The target is a DUF4065 domain-containing protein from Sphingomonas.

Target sequence: MEHSRSDNSLMKAFAPVDAKGLSNLILDWSSKLGVSITPMKLQKLLYYCHADFLIQTGIPLIQQDFEAWEYGPVIPCIFQEFKQHGSNFIETRAYRFNPISCERELATVNDLGNIEDIVRKTFDAYVRYTASTLSNMTHSETGPWAETLRRFSSGSLKGRCIENDVIAKHHRLPLRESLH

Starting binder sequence: MSPKEIFKRLVEEFEKNPDSLSKEEFELFIDVSDYLVFNYPKDSPEYKKVKKEKEIFYDYFLR

All structures and outcomes described here are computed predictions, untested by experiment.

## Trial 1: positions 31, 38 and 58

The binder edits Asp31Gln, Phe38Tyr and Tyr58Glu are expected to hurt greatly relative to the template, the best design so far, which here is the starting binder. In the template, Asp31 on helix 2 forms salt bridges with the target's Lys20 and Arg96, lies against Arg96 and Phe97, and hydrogen-bonds to the Phe97 backbone. Binder residues Phe38 and Tyr58 rest on target Gln63 and Pro76, respectively. The variant cannot be placed reliably, perhaps because glutamine lacks the charge for those bridges and glutamate is a poor partner for a nonpolar proline ring.

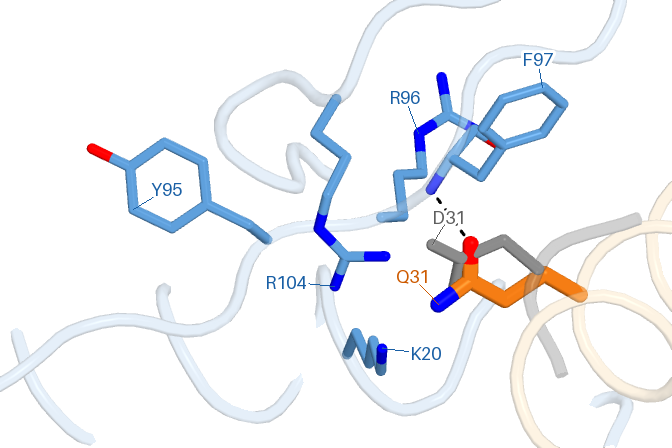
Asp31Gln near target Lys20, Arg96 and Phe97, with the old side chain in gray, the new one in orange and target residues in blue. These views use one predicted model apiece and draw its polar contacts as dashes; some don't hold up in repeat predictions, and the text doesn't count them.

## Trial 2: positions 23, 35 and 38

Together, Lys23Leu, Tyr35Phe and Phe38Ala are expected to hurt, and the template stands. Position 23 still only grazes target Gln80, and Phe35 keeps the tyrosine's contacts with target Pro99 and Ile100, but Ala38 hardly reaches target Gln63. Elsewhere on helix 2, Ile30 leaves target Gln80, while target Arg96 loses its salt bridge to the binder's Asp31 and its packing against Asp34. These losses may contribute, but cannot be traced to a single edit.

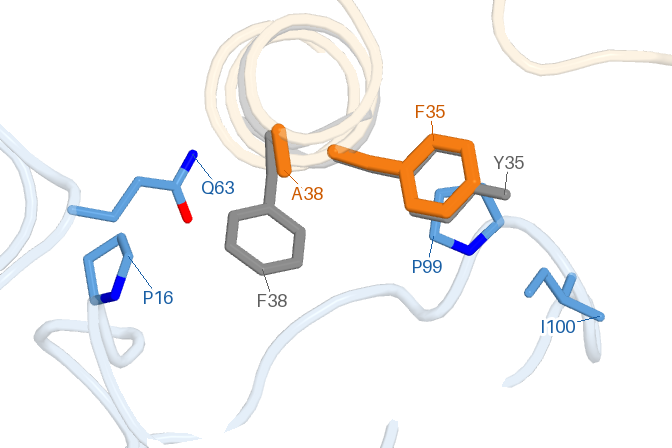
Tyr35Phe and Phe38Ala, with target Gln63, Pro99 and Ile100.

## Trial 3: positions 23, 38 and 62

Lys23Ala, Phe38Leu and Leu62Glu are expected to hurt severely and are discarded. The template's Leu62, near the end of helix 3, nestles against target Pro76, Phe79 and Gln80. A carboxylate is costly to strip of water beside such a largely nonpolar patch, which makes Leu62Glu a plausible cause. The variant's placement is too uncertain to confirm this.

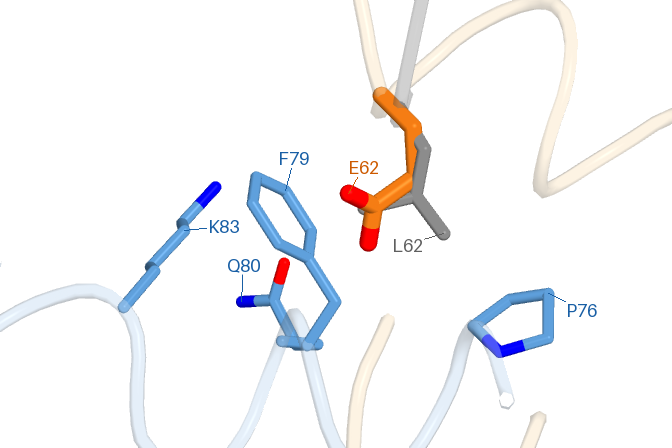
Leu62Glu, laid onto the template's pose, beside target Pro76, Phe79, Gln80 and Lys83.

## Trial 4: positions 28, 35 and 62

Little change is expected from Leu28Gln, Tyr35Leu and Leu62Ile, so the template is retained. Gln28 still lies against target Phe97, whereas Leu35 only brushes target Pro99. Ile62 keeps the leucine's partners and adds target Trp69, suggesting that this patch accepts another aliphatic side chain. The binder also gains packing from Ile6 to target Phe97 and Pro99 and a salt bridge from Asp31 to target Arg104, while its Asp34 lets go of target Arg96. Gains and losses may roughly cancel.

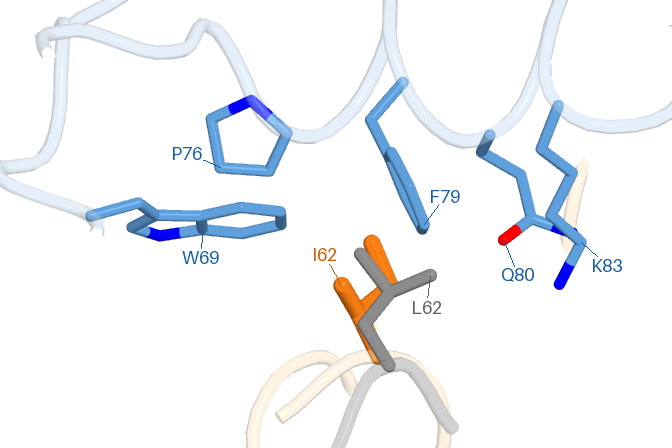
Leu62Ile among target Trp69, Pro76, Phe79 and Gln80.

## Trial 5: positions 26, 31 and 38

The combination of Phe26Met, Asp31Glu and Phe38Ile is expected to hurt badly and is not kept. No dependable complex emerges. The edits remove the rings that rest on target Gln80 and Gln63 and lengthen the acid at position 31 by a methylene. Since the charge survives, the carboxylate's exact position beside target Lys20 and the Phe97 backbone may matter, although the lost rings could also be responsible.

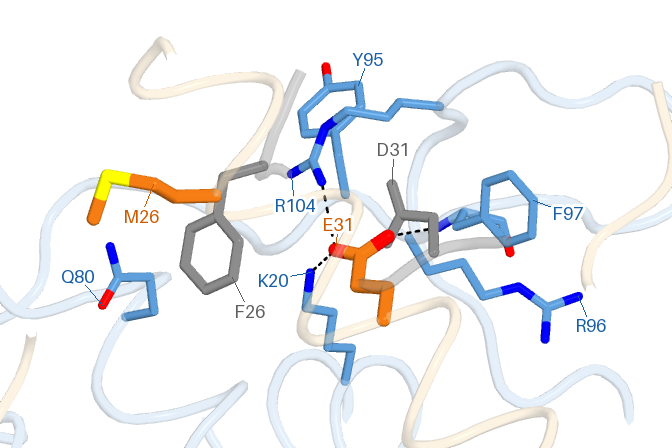
Asp31Glu and Phe26Met, with target Lys20, Gln80, Arg96 and Phe97.

## Trial 6: positions 26, 27 and 62

Phe26Met, Glu27Trp and Leu62Arg are expected to hurt greatly, leaving the template in place. The binder's Glu27 only skims target Gln80, whereas its Phe26 and Leu62 both pack there. The new contacts cannot be established, but arginine, like the earlier glutamate, would bring a charge to target Pro76 and Phe79. That patch may disfavor charge of either sign.

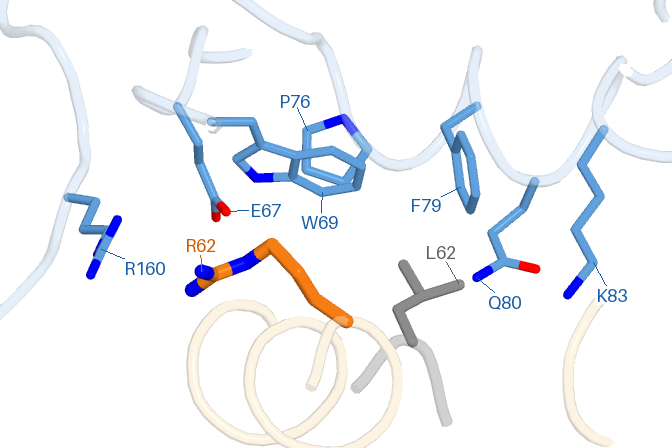
Leu62Arg near target Glu67, Trp69, Pro76 and Phe79.

## Trial 7: positions 6, 34 and 62

Made together, Ile6Lys, Asp34Tyr and Leu62His are expected to hurt heavily, and none is adopted. The template's Asp34 hydrogen-bonds to target Gln63 and Gln64 and forms a salt bridge with target Arg96, though it sits near the like-charged target Asp18. Tyrosine would relieve that repulsion at the price of the bridge and added bulk. The other edits put polar groups by target Phe97 and Phe79. With no trustworthy pose, these explanations remain inferences.

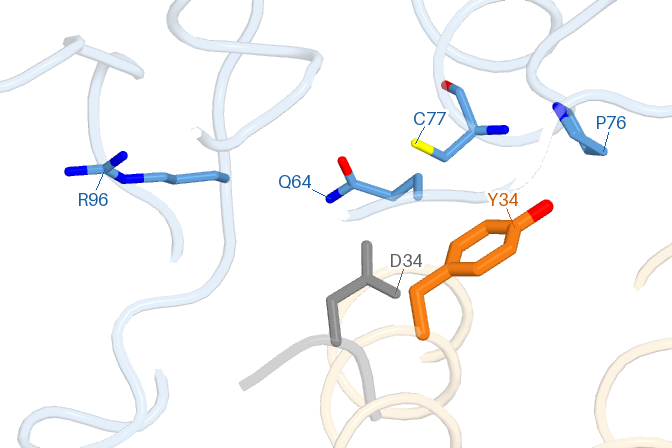
Asp34Tyr beside target Gln64, Pro76, Cys77 and Arg96.

## Trial 8: positions 35, 38 and 58

Tyr35Phe, Phe38Thr and Tyr58Met are expected to hurt by a wide margin and are set aside. The binder no longer has a well-defined position on the target. Tyr58, on helix 3 of the template, lies against target Pro76, and aromatic rings pair favorably with proline. Flexible methionine may be a poor substitute despite being nonpolar, though the helix 2 edits could share the cost.

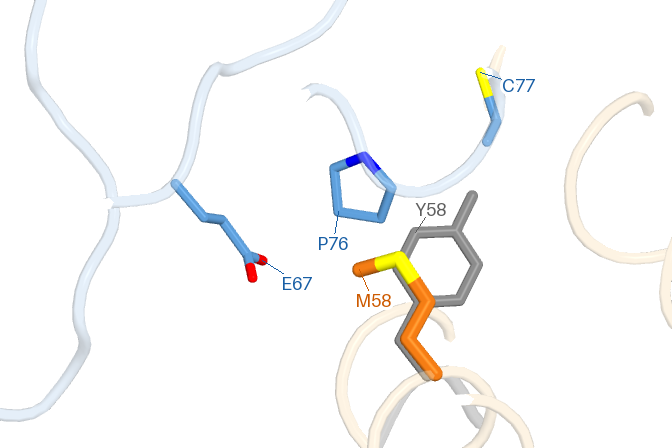
Tyr58Met with target Glu67, Pro76 and Cys77.

## Trial 9: positions 34, 35 and 62

The edits Asp34Trp, Tyr35Val and Leu62Asn are expected to hurt severely, so the template stays. Only the old contacts offer guidance, because the variant does not dock convincingly. Tryptophan puts a large neutral ring where an acid meets target Gln64 and Arg96, valine offers less surface to target Pro99 and Ile100, and asparagine presents a polar amide to target Pro76 and Phe79. Any of these could be damaging.

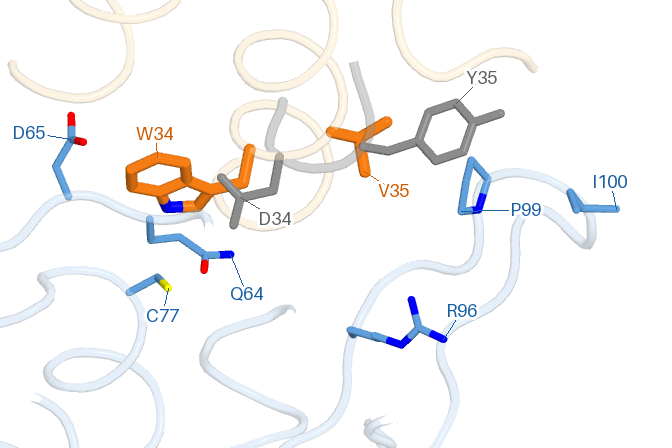
Asp34Trp and Tyr35Val, with target Gln64, Arg96, Pro99 and Ile100.

## Trial 10: positions 26, 31 and 58

As a set, Phe26Tyr, Asp31Glu and Tyr58Ile are expected to hurt greatly and are dropped. Position 26 keeps a ring to offer target Gln80, yet the binding mode is unresolved. This points tentatively to the longer acid facing target Lys20 or to the missing ring over target Pro76, without clearing the added hydroxyl at position 26.

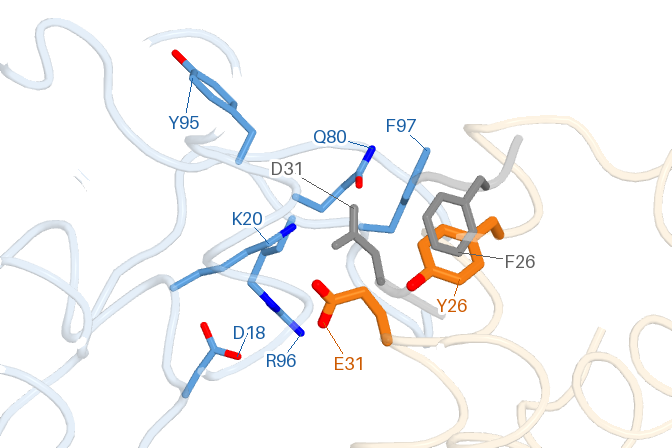
Asp31Glu and Phe26Tyr near target Lys20, Gln80, Arg96 and Phe97.

## Trial 11: positions 26, 31 and 32

Phe26Leu, Asp31Trp and Val32Ile are expected to hurt badly, and the starting binder remains the template. Its Val32 has only marginal contact with target Phe97, so the likelier problem is Trp31, which cannot form salt bridges with target Lys20 or Arg96 and needs far more room than aspartate. Leu26 also removes the ring beside target Gln80. No credible arrangement is predicted for the variant.

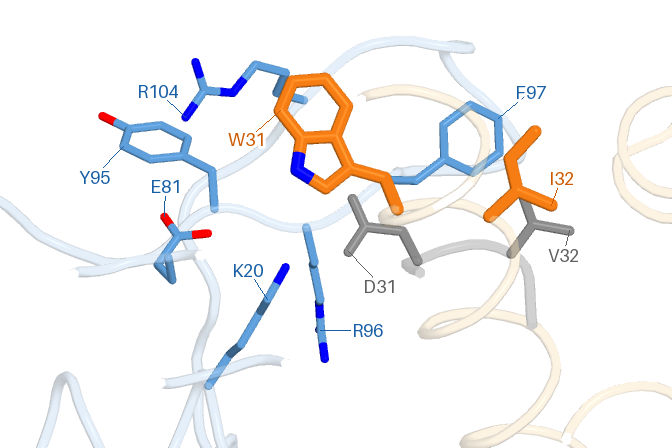
Asp31Trp and Val32Ile beside target Lys20, Arg96 and Phe97.

## Trial 12: positions 28, 32 and 38

Leu28Ile, Val32Thr and Phe38Ala are expected to help, and all three pass into a new template. Ile28 preserves the packing against target Phe97. Thr32, similar in shape to valine but bearing a hydroxyl, now rests on target Pro99, while Ala38 gives up most of the contact with target Gln63. On helix 1, Ile6 settles against target Phe97 and Pro99, and the binder's Glu27 gains a salt bridge to target Arg104.

A closer fit around target Phe97 and Pro99 may underlie the gain, though no edit is isolated. Ala38 and the contacts lost by the binder's Ile30, Asp31 and Asp34 all recur from trial 2, so those changes alone do not explain that earlier setback.

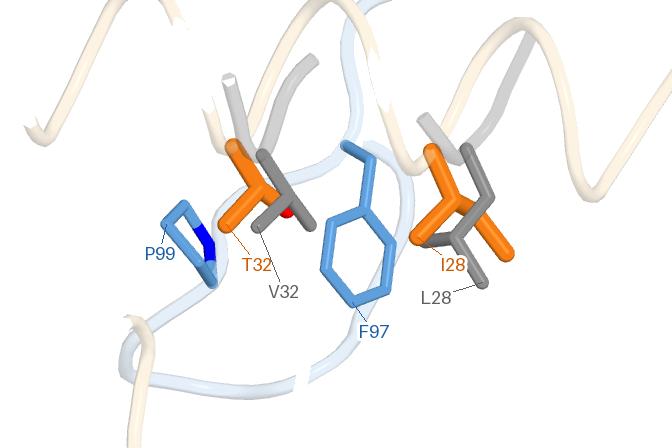
Val32Thr and Leu28Ile, with target Phe97 and Pro99.

## Trial 13: positions 23, 27 and 43

Together, Lys23Glu, Glu27Val and Asp43Gly are expected to help, and the variant becomes the template. Where Lys23 only grazes target Gln80, Glu23 hydrogen-bonds to it and forms a salt bridge with target Lys83. Val27 surrenders the bridge to target Arg104 and lightly touches target Lys20 and Gln80. Position 43, in a binder loop, has no lasting contact before or after. The charge reversal opposite target Lys83 is the most evident explanation, but the other edits may contribute.

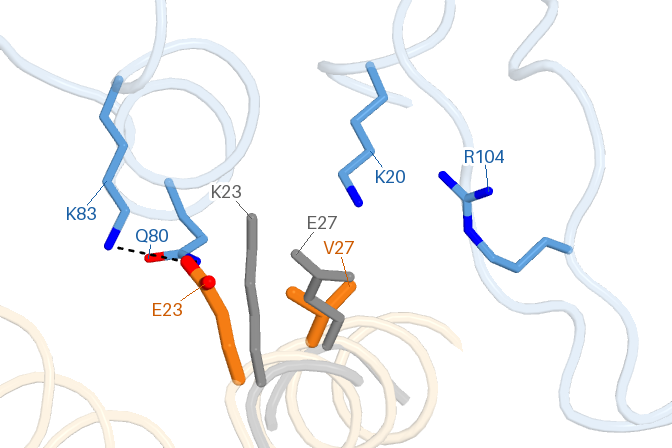
Glu27Val and Lys23Glu near target Lys20, Gln80, Lys83 and Arg104.

## Trial 14: positions 16, 19 and 47

Lys16Ala, Asp19Glu and Tyr47Trp are expected to make little difference and are not carried forward. They lie in helix 1, the following loop and helix 3, respectively. Neither the old nor the new side chains engage the target consistently, which fits the neutral outcome.

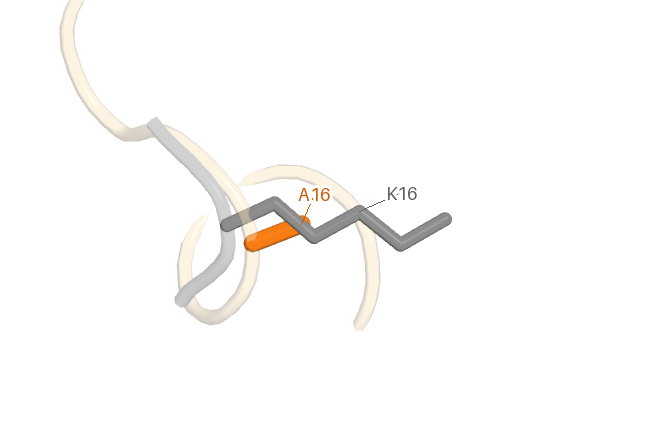
Lys16Ala, with no target residue close enough to be drawn.

## Trial 15: positions 34, 38 and 58

In combination, Asp34Asn, Ala38Lys and Tyr58Arg are expected to hurt greatly, and the template is unchanged. Its Asp34 hydrogen-bonds to target Gln63 and Gln64, and its Tyr58 now both covers target Pro76 and hydrogen-bonds to the backbone of target Cys77. Each edit makes the binder more positive, which may be unfavorable at a site containing target Lys20 and Arg96, and arginine also removes the ring. The variant cannot be positioned with enough certainty to tell these effects apart.

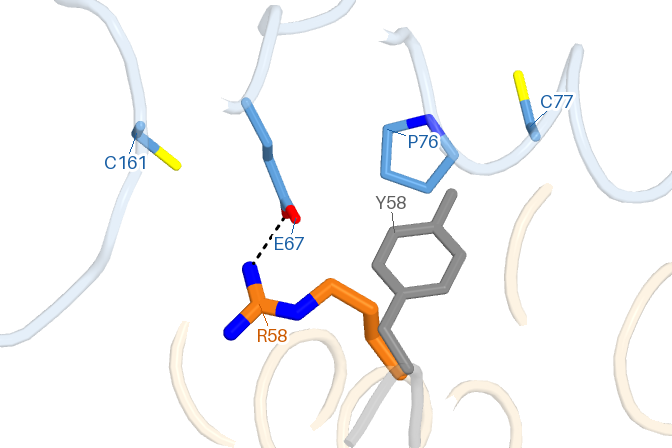
Tyr58Arg beside target Glu67, Pro76 and Cys77.

## Trial 16: positions 7, 12 and 39

Phe7Ala, Glu12Asp and Asn39Arg are expected neither to help nor to hurt appreciably, so the template holds. Positions 7 and 12 on helix 1 and position 39 on helix 2 lack persistent target contacts in both designs. This probably explains why losing a ring and adding a charge matter so little here.

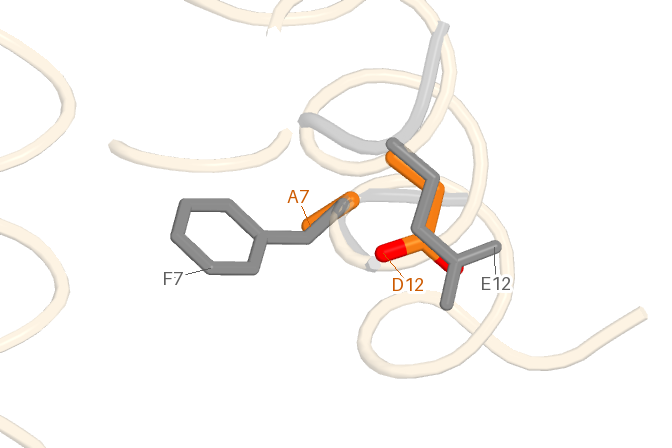
Phe7Ala and Glu12Asp, with no target residue within drawing distance.

## Trial 17: positions 7, 16 and 33

For Phe7Ala, Lys16Ala and Ser33Ala, the expected effect is about neutral, and the edits are not retained. None of these positions steadily meets the target before or after the change. The binder's Glu23 gains packing against target Gln80, apparently too small an addition to alter the outcome.

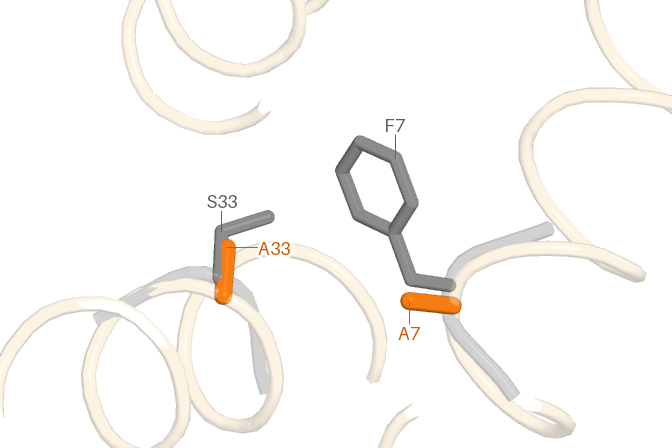
Phe7Ala and Ser33Ala, with no target residue near enough to show.

## Trial 18: positions 3, 26 and 35

Pro3Tyr, Phe26Ser and Tyr35Ile are expected to hurt severely and are rejected. Tyr3, on helix 1, keeps target Pro99 but trades Ile100 for Phe97. Ile35 also loses target Ile100, and the small Ser26 scarcely reaches target Gln80. The binder's Ile6 and Thr32 come away from target Pro99, and its Asp31 no longer packs against target Arg96. New contacts from binder Ile6 to target Cys102, and from binder Ile30 to target Cys77 and Gln80, seem unable to offset these losses.

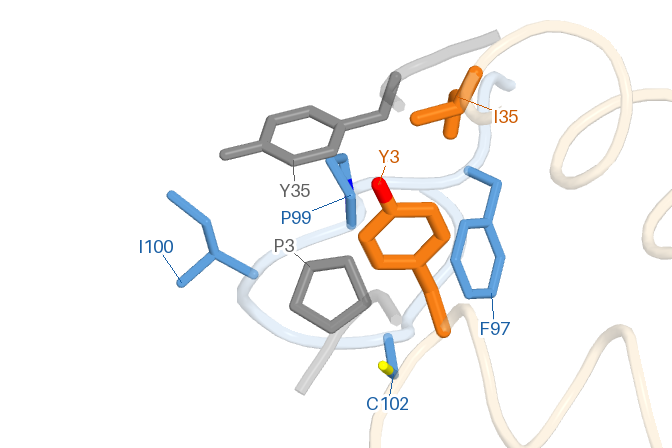
Pro3Tyr and Tyr35Ile, with target Phe97, Pro99, Ile100 and Cys102.

## The resulting design

The best design overall comes from trial 13 and differs from the start by Lys23Glu, Glu27Val, Leu28Ile, Val32Thr, Phe38Ala and Asp43Gly. Its interface is predicted with confidence.

Final binder sequence: MSPKEIFKRLVEEFEKNPDSLSEEEFVIFIDTSDYLVANYPKGSPEYKKVKKEKEIFYDYFLR

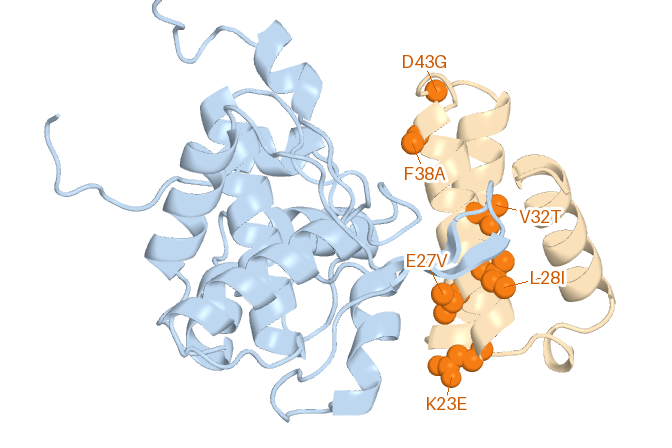
The whole final complex, with the target in pale blue, the binder in pale orange and the side chains that differ from the start as orange spheres.

## What the target wants from a binder

The predictions favor well-placed acids along helix 2. Binder Asp31 meets target Lys20 and the Phe97 backbone, binder Asp34 hydrogen-bonds to target Gln63 and Gln64, and binder Glu23 reaches target Gln80 and Lys83. Positive charge suits places opposite the target's acids, as where binder Lys51 and Arg63 pair with target Asp65 and Glu67.

They also favor covering the target's nonpolar patches. The surface formed by target Phe97, Pro99 and Ile100 takes the binder's Pro3, Ile6, Ile28, Thr32 and Tyr35. Around target Pro76, Phe79 and Gln80, the preferred binder residues are tyrosine at 58, phenylalanine at 26, and leucine or isoleucine at 62. Position 38 can do without a ring, and the edits tried solely away from the interface change little.

The predictions disfavor replacing Asp31 or Asp34, even with close relatives, putting polar or charged residues at 62, and removing the rings at 26 and 58. Because every trial combines several edits, these cautions are inferred from recurring patterns rather than from any single substitution.